# Shaping a nanobody against an Alteromonadales heme-binding protein

A tyrosine sits one residue from the end of the target chain, on its last helix, and offers a broad aromatic face to an approaching binder. The target is a heme-binding protein from Alteromonadales, possibly just one domain of it, and the binder is a 122-residue nanobody. Nothing here comes from an assay: the structures are computed, and so is the verdict on every change.

Target sequence: MQLAKAKQLVSKAQQAATRDGFNISVAVVDTAGLLVFFSRMDNTALGTIDVAIKKARTAALFHADSKDLGEMARAGSELYTLELTNDGMISFGGGLVIRDKEGQVIGGLGVAGATLHADEKLAQEALYG

Starting nanobody: QVQLQESGGGLVQAGGSLRLSCAASGTGFRPNRMGWYRQAPGKEREFVATISLSGSTYYADSVKGRFTISRDNAKNTVYLQMNSLKPEDTAVYYCAVDAMSIERGGVSDQYWGQGTQVTVSS

This is the structural model for those sequences.
């Protein structure tokens, strides 16, 4: 994960959030789940800082979008304790796997602070839009 | 293991259409994100289109408006409808499928098809 790409992704997410009337925290991590770049818009709830970072980290470490882990991590599911691992994970929308142009995993993107659905939509638009 | 079966490639005149298919089969896995990449001779592989498990779609700028990605979750199959084809679309097209495994603790692996040739003649 290159810093320039991380900054571009964060800028795209924040531009989309501003257009849609949201204030967000956005994080980009590398393949080891280590923070490369983070930005929080003004008037964003402070709890979203850790949520955005953990969404990004979850996607990078599991090679899976955080939303796609949700069904397995619910109470009563076979992996319901998954969120307790890796110093805490997020199994709901807003975390995406970042791949290079050849499809190789290079990191994770996390968006938090809008709504559950909007966080996912903003992340998808930043990465693919 | 997940196995991918690609079909639908071939030779077509400029302005024509093709539909690619990629069916994922196996046990103990759930296909999540599915997508298409392409590689022309002497060039690097490039992203074409992706579709999330919930059906959200995204496209490379070079194909936006001409290509449509879709999926059938009951058949674990992803499709690429390619319209208004141009000679510069000539490439080997690869499907890529992210498959999650409960037995591997929720870890996803990415699987790639063998590729199908698309040739657009002028």
């Amino acid at each position: 994960m290159q810093l320039a790409k991380a900054k571009q992704l964060v800028s795209k997410a924040q531009q989309a959030a501003t257009r849609d009337g949201f204030n967000i925290s956005v994080a980009v991590v590398d393949t080891a789940g280590l923070l490369v770049f983070f930005s929080r818009m003004d008037n964003t709830a402070l709890g979203t800082i850790d949520v955005a970072i953990k969404k990004a980290r979850t996607a990078a470490l599991f090679h899976a979008d955080s939303k796609d882990l949700g069904e397995m991590a619910r109470a009563g599911s076979e992996l319901y304790t998954l969120e307790l691992t890796n110093d805490g994970m997020i199994s709901f929308g807003g975390g995406l796997v970042i791949r290079d142009k050849e499809g190789q995993v290079i990191g994770g993107l996390g968006v938090a602070g809008a709504t559950l659905h909007a966080d996912e939509k903003l992340a998808q638009e930043a990465l693919y839009g | 293991q997940v196995q991918l079966q690609e079909s639908g490639g071939g030779l077509v005149q400029a302005g024509g259409s093709l539909r690619l298919s990629c069916a994922a089969s196996g046990t103990g896995f759930r296909p999540n994100r599915m997508g298409w990449y392409r590689q022309a001779p002497g060039k690097e592989r490039e992203f074409v289109a992706t579709i999330s498990l919930s059906g959200s779609t995204y496209y490379a700028d070079s194909v936006k408006g001409r290509f449509t990605i879709s999926r059938d979750n009951a058949k674990n199959t992803v499709y690429l409808q390619m319209n208004s084809l141009k000679p510069e679309d000539t490439a080997v097209y690869y499907c890529a499928v992210d498959a999650m495994s409960i037995e591997r603790g929720g870890v996803s692996d990415q699987y790639w098809g063998q590729g199908t040739q698309v040739t657009v003649s002028s």

Residues are numbered sequentially along each chain, not by an antibody scheme. In the starting model, that tyrosine, target Y128, is surrounded by binder R33, F47, T50 and Y58. From CDR1, R33 also forms a salt bridge with target D65 and a hydrogen bond with Q124, while R30 pairs with target E71. In CDR3, M100 and I102 cover a largely hydrophobic patch around target M72 and L79, V107 and S108 lie along target F62, and D98 pairs with target R99. Framework residue E44 reaches target K101.

Each step changes the template, meaning the best design so far, and is judged against it.

## Step 1: S52T

S52T, in CDR2, is predicted to be slightly to plainly helpful in no obvious structural way: the design ranks above the starting nanobody. The serine only grazes target Q124, and the threonine does the same, while binder S108 loses its contact with target H63. Threonine keeps the hydroxyl and adds a methyl group that might steady the loop, but the contacts do not explain the gain. T52 enters the template.

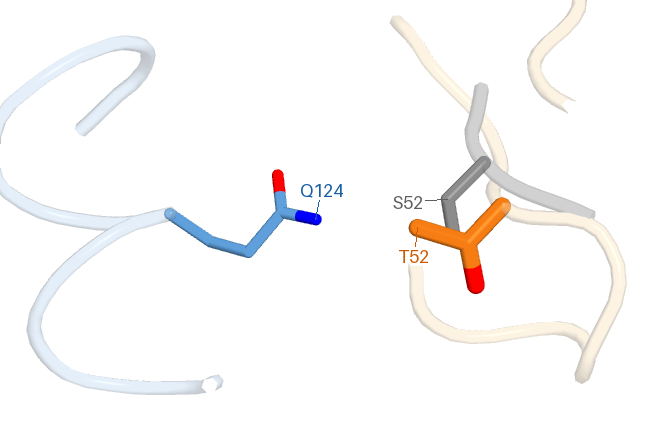
S52T beside target Q124, with the old side chain in gray, the new one in orange and the target in blue. Each close-up shows one of several predicted models, with close polar atoms joined by dashes; the text goes by what most predictions agree on, which may be fewer bonds.

## Step 2: D98S

With D98S, in CDR3, the nanobody is predicted to bind worse. In this template the aspartate is only loosely in touch with target R99, and the serine merely brushes R99 and H63. Binder Q110 gains a hydrogen bond to R99 and S108 meets target A64, but the hydrogen bonds from binder R30 to the backbone of target D68 and from binder S54 to target K67 disappear. Even without a tight salt bridge, a negative charge near R99 probably helps position the binder. D98 stays.

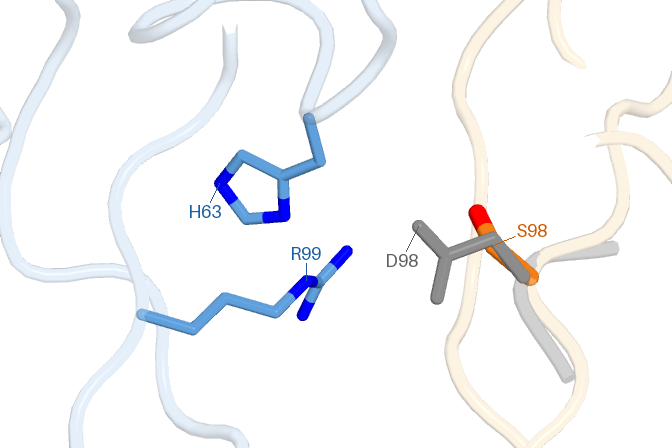
D98S with target H63 and R99.

## Step 3: I102V and Q110R

Together, the CDR3 changes I102V and Q110R are predicted to be beneficial. The isoleucine in the current template rests only against target M72, whereas the smaller valine reaches M72, E78 and L79, suggesting a better seat on the patch. At position 110, glutamine and arginine both lie against target R99, and binder S108 picks up A64.

The new arginine puts two positive charges close together. Arginines can stack their flat guanidinium groups, however, especially with an acid such as binder D98 nearby, which may make the pairing tolerable. Neither change can take the credit alone, and both are carried forward.

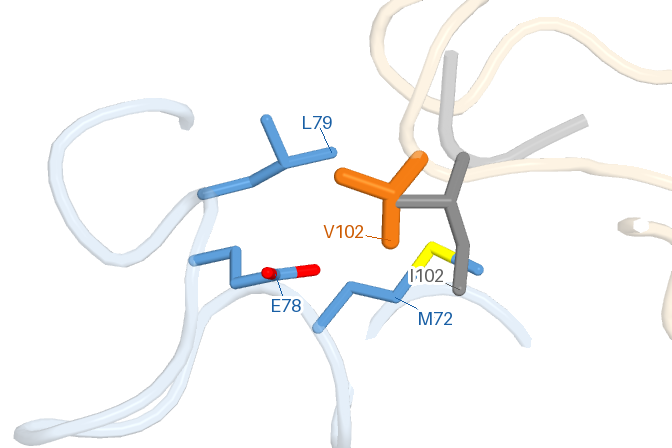
I102V with target M72, E78 and L79.

## Step 4: R110L

R110L is predicted to be strongly deleterious. The leucine still leans on target R99, adds a contact with G103 and removes the like-charge pairing, all of which sounds favorable. The contacts therefore give little account of the loss. One possibility is that this spot, beside a charged side chain and a polar loop, suits a long residue with a polar tip better than a branched hydrocarbon. The template keeps R110.

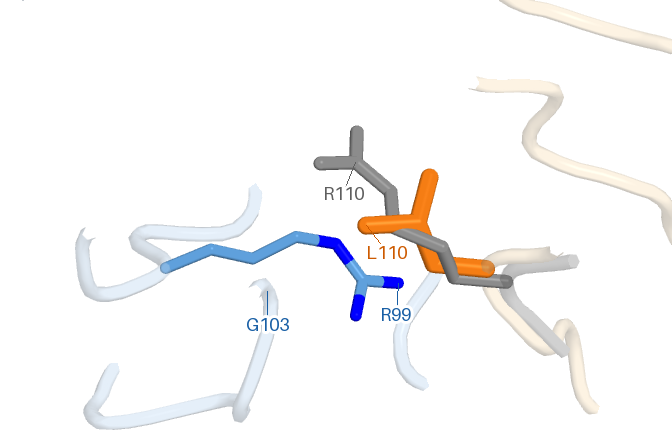
R110L with target R99 and G103.

## Step 5: G105Y

The CDR3 change G105Y gives a design that is predicted to bind better. The glycine makes only glancing contact with target F62, L79 and L82, and despite its size the tyrosine does no more. An aromatic ring is a reasonable neighbor for these hydrophobic residues, and replacing glycine may restrict the loop's flexibility, but no firm new contact supports either explanation. Y105 joins the template.

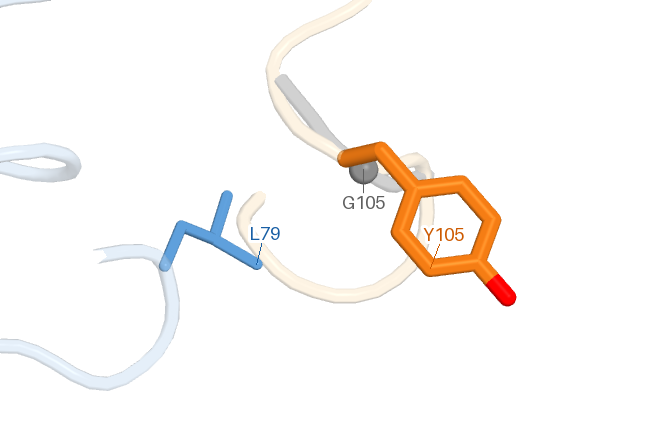
G105Y beside target L79.

## Step 6: G106A

One residue along, G106A is predicted to be neutral. The glycine sits lightly against target F62, A64, L69, M72 and L79. Alanine keeps those faint contacts and extends them to L82. There appears to be room for a methyl group here, though it buys nothing, and the template retains G106.

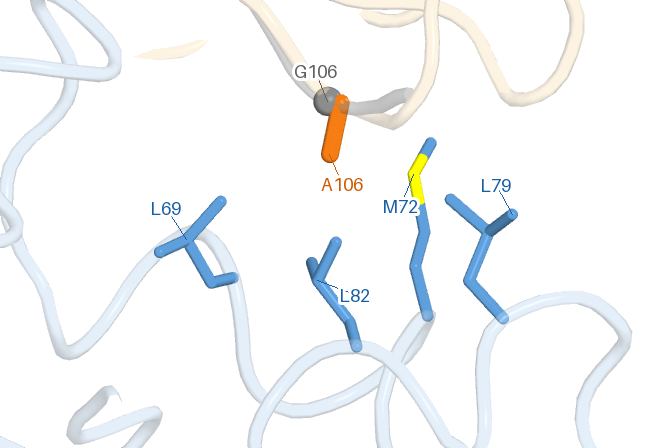
G106A among target L69, M72, L79 and L82.

## Step 7: R33D

Reversing a CDR1 charge with R33D is predicted to be deleterious. The arginine bridges to target D65, hydrogen-bonds to Q124 and lies against Y128. The short aspartate does none of this, and places its negative charge near target D65 and D68.

The framework contacts shift too: binder F47 leaves Y128, Y37 meets target E102 and G103, and E44 comes close to the like-charged E102. Arginine seems to have both the reach and the charge to tie the acidic surface to the terminal helix. R33 is kept.

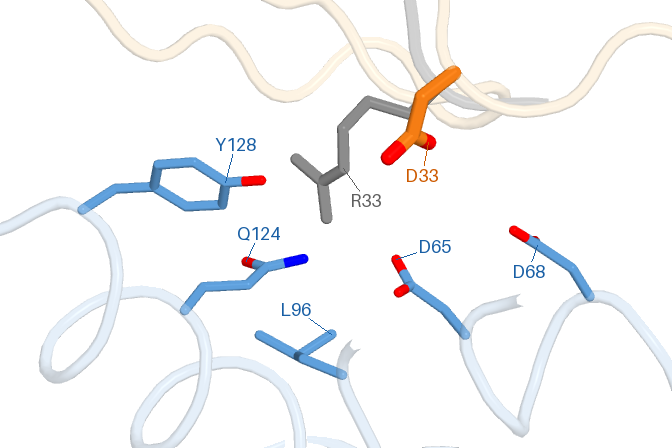
R33D with target D65, D68, L96, Q124 and Y128.

## Step 8: L53E

L53E, in CDR2, leaves predicted binding about the same. The leucine only skims target D68, and the glutamate brings a like charge near it without an evident penalty. Position 53 probably lies far enough toward the rim for water to screen the repulsion. With nothing gained, L53 remains.

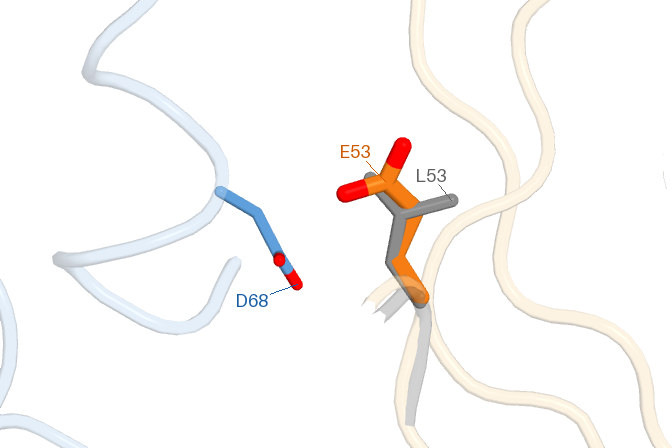
L53E beside target D68.

## Step 9: R33V and Y58W

Combining R33V in CDR1 with Y58W in CDR2 is predicted to make binding much worse. Valine has no lasting contact with the target, so the arginine's links to D65, Q124 and Y128 are gone. Tryptophan stays against Y128 but gives up the tyrosine's contact with Q124.

Binder T52 now touches Y128 and S56 hydrogen-bonds to Q124, yet F47 comes off Y128, N32 leaves target D68, and the salt bridge from E44 to target K101 breaks. Losing R33 is a plausible cause given step 7, but the tryptophan's share cannot be separated out. Neither change is kept.

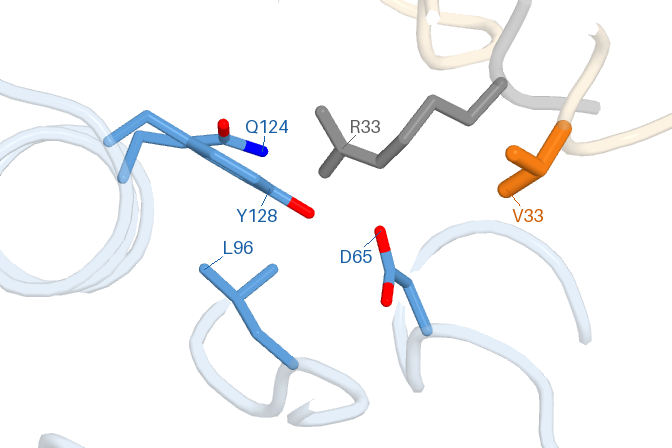
R33V with target D65, L96, Q124 and Y128.

## Step 10: D98R

For D98R the prediction is strongly deleterious. In the current template, the aspartate forms a salt bridge with target R99. With arginine there, the model cannot place the binder reliably, so there are no new contacts to interpret. A bulky positive residue would presumably crowd and repel both target R99 and binder R110. Together with the serine result, this argues for an acid at position 98, and D98 stays.

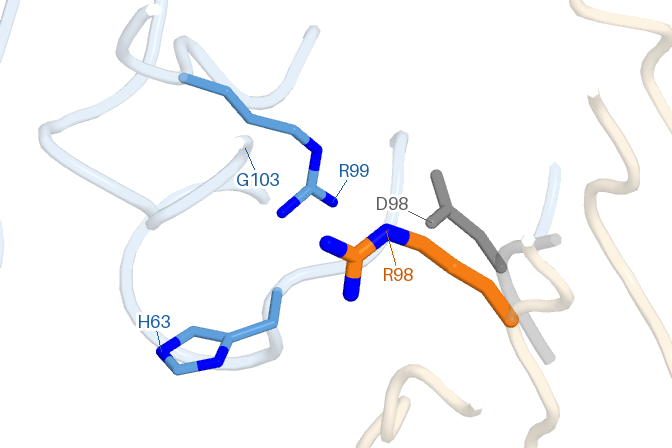
D98R with target H63, R99 and G103.

## Step 11: Y58R

A nanobody carrying Y58R is predicted to bind far worse. The tyrosine lies against both target Q124 and Y128, while the arginine holds only Y128. Its neighbors suffer as well: binder F47 and T50 lose Y128, and R33 loses its hydrogen bond to Q124. New contacts from binder R30 to target E71 and from Y37 to G103 evidently do not compensate.

The tyrosine ring may be what organizes this cluster. The tryptophan in step 9 also lost Q124, so its particular shape could matter. The template keeps Y58.

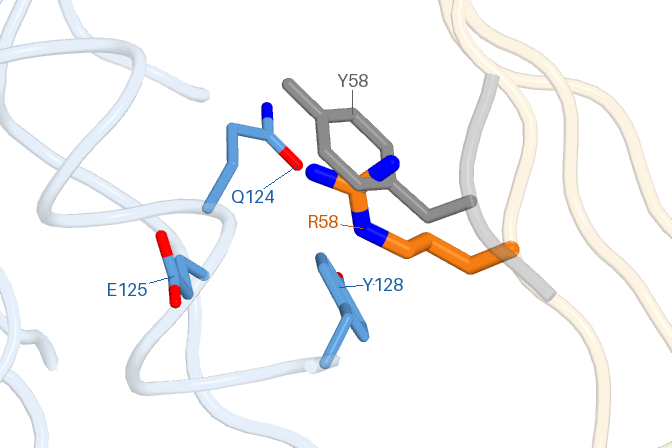
Y58R with target Q124, E125 and Y128.

## Step 12: R110L

R110L, now made in the template containing Y105, is predicted to be deleterious, though less severely than before. Leucine again touches target R99 and G103, where arginine lay against R99 alone. This time binder D98 also ends up near the like-charged target D68, hinting that R110 helps keep the local charges arranged. The mechanism is uncertain, but the preference for arginine over leucine holds in both backgrounds, and R110 stays.

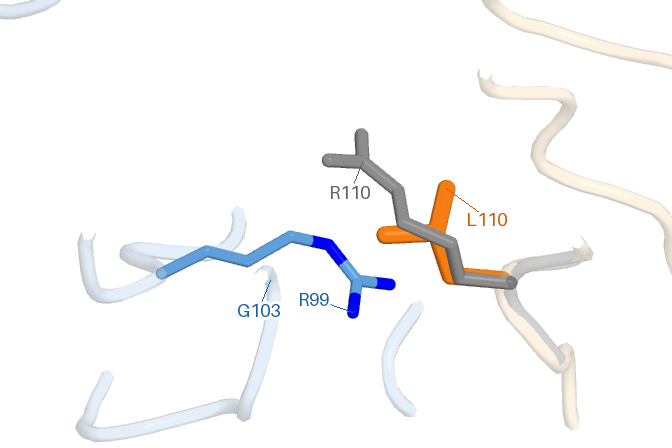
R110L in the Y105 background, with target R99 and G103.

## Step 13: S108V

The model predicts worse binding for S108V in CDR3. The serine makes a main-chain hydrogen bond with target F62 and rests on A64. Valine preserves both and adds H63, so the costs appear elsewhere. Binder D98 loses its salt bridge to target R99, and R30 loses its hydrogen bond to the D68 backbone, although N32 gains one to D68. The branched side chain may nudge the loop enough to disturb these polar pairs. S108 is retained.

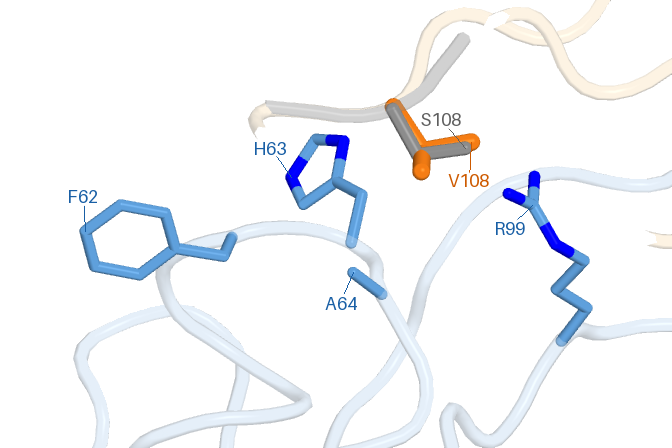
S108V with target F62, H63, A64 and R99.

## Step 14: G106M

G106M is predicted to have a deleterious effect. Where glycine hardly engages the target, methionine settles against L69, M72 and L79, a good chemical match. But binder M100 loses L69, and R30 gives up both its salt bridge with target E71 and its hydrogen bond to the D68 backbone, moving against M72. Binder L53 and S108 gain contacts with D68 and H63.

Since alanine was tolerated, the likely problem is size: methionine seems to take space at its neighbors' expense. G106 stays.

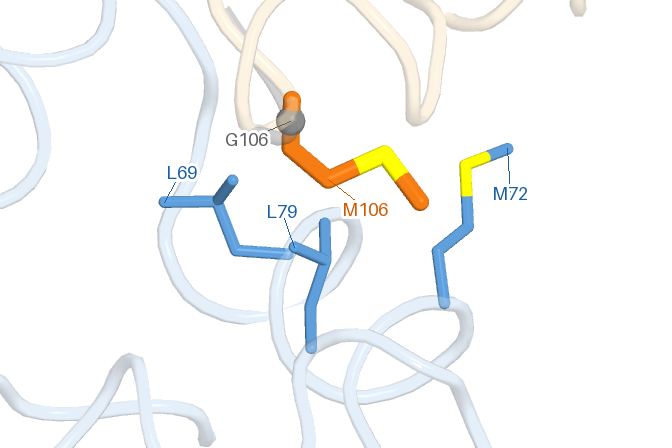
G106M with target L69, M72 and L79.

## Step 15: R33L

R33L is predicted to be highly deleterious. Leucine holds no persistent contact with the target, forfeiting the arginine's interactions with D65, Q124 and Y128. Binder F47 again leaves Y128, S54 loses its hydrogen bond to target K67, and Y37 and E44 move toward target E102.

An uncharged residue fares even worse than aspartate did, so repulsion cannot be the main explanation at this position. The common thread is the loss of the arginine's own interactions. The template keeps R33.

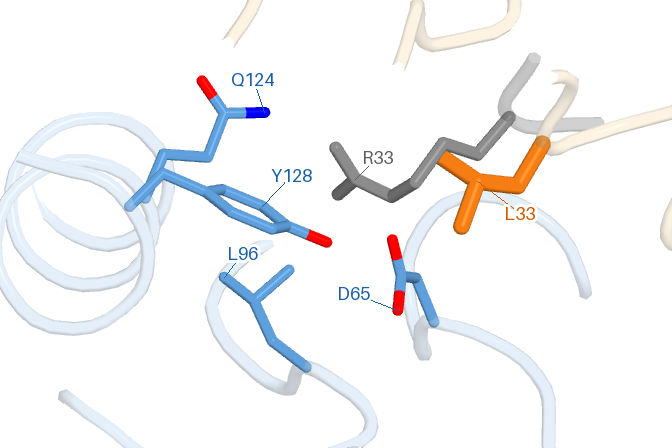
R33L with target D65, L96, Q124 and Y128.

## Step 16: T50L and V102F

With T50L in CDR2 and V102F in CDR3, predicted binding is much worse. Both larger residues keep their predecessors' partners: target Y128 for position 50, and M72, E78 and L79 for position 102. Binder Y105 even gains a firm contact with L79.

However, binder R33 trades its hydrogen bond to Q124 for one to Y128, F47 loses Y128, and S54 loses K67. Extra bulk may be displacing the binder at either site, and the pair does not reveal which. Neither change is adopted.

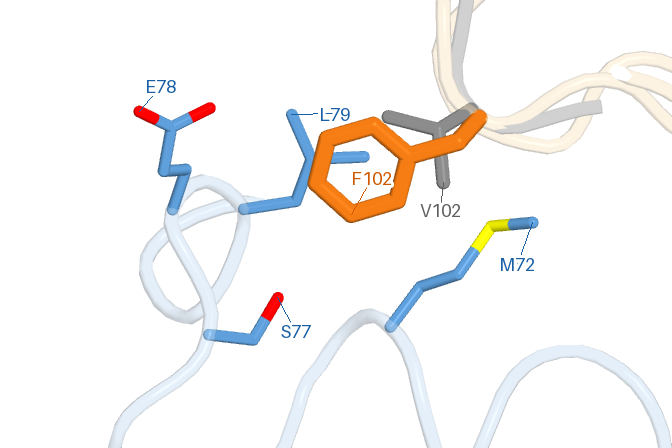
V102F with target M72, S77, E78 and L79.

## The resulting design

The best design is the template from step 5, carrying S52T, I102V, G105Y and Q110R. It is predicted to bind far better than the starting nanobody, and its interface is modelled with confidence.

Final nanobody: QVQLQESGGGLVQAGGSLRLSCAASGTGFRPNRMGWYRQAPGKEREFVATITLSGSTYYADSVKGRFTISRDNAKNTVYLQMNSLKPEDTAVYYCAVDAMSVERYGVSDRYWGQGTQVTVSS

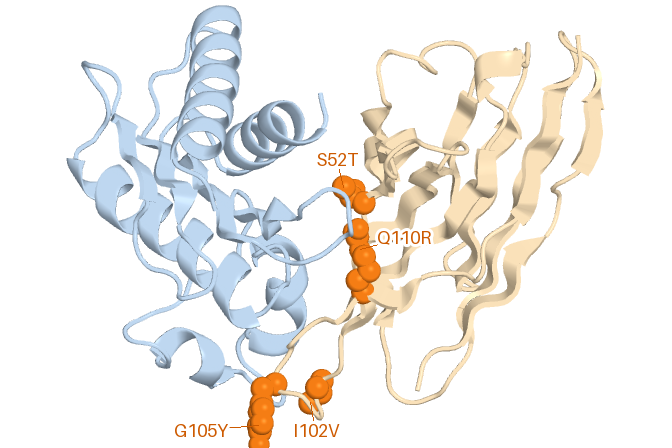
The final complex, with the target in pale blue, the binder in pale orange and the side chains that differ from the start as orange spheres.

## What this target wants

Around target Y128 and Q124, the predictions favor arginine at binder position 33, which also reaches D65, and tyrosine at 58, with F47 and T50 completing the cluster. Beside target R99, they favor an acid at 98 and arginine over leucine at 110, despite the like charge.

On the patch around target L69, M72 and L79, the favored arrangement is M100, a compact valine at 102 (tested only alongside Q110R) and glycine or alanine at 106. The small S108 is preferred to valine beside target F62. T52 and Y105 help for reasons the contacts leave open, while position 53 accepts leucine or glutamate.

The predictions argue against replacing R33 or Y58, putting a positive charge at 98, or adding bulk at 106 and 108. Extra hydrophobic contact is a poor trade here when it costs the polar links from binder R30, R33, S54 or D98.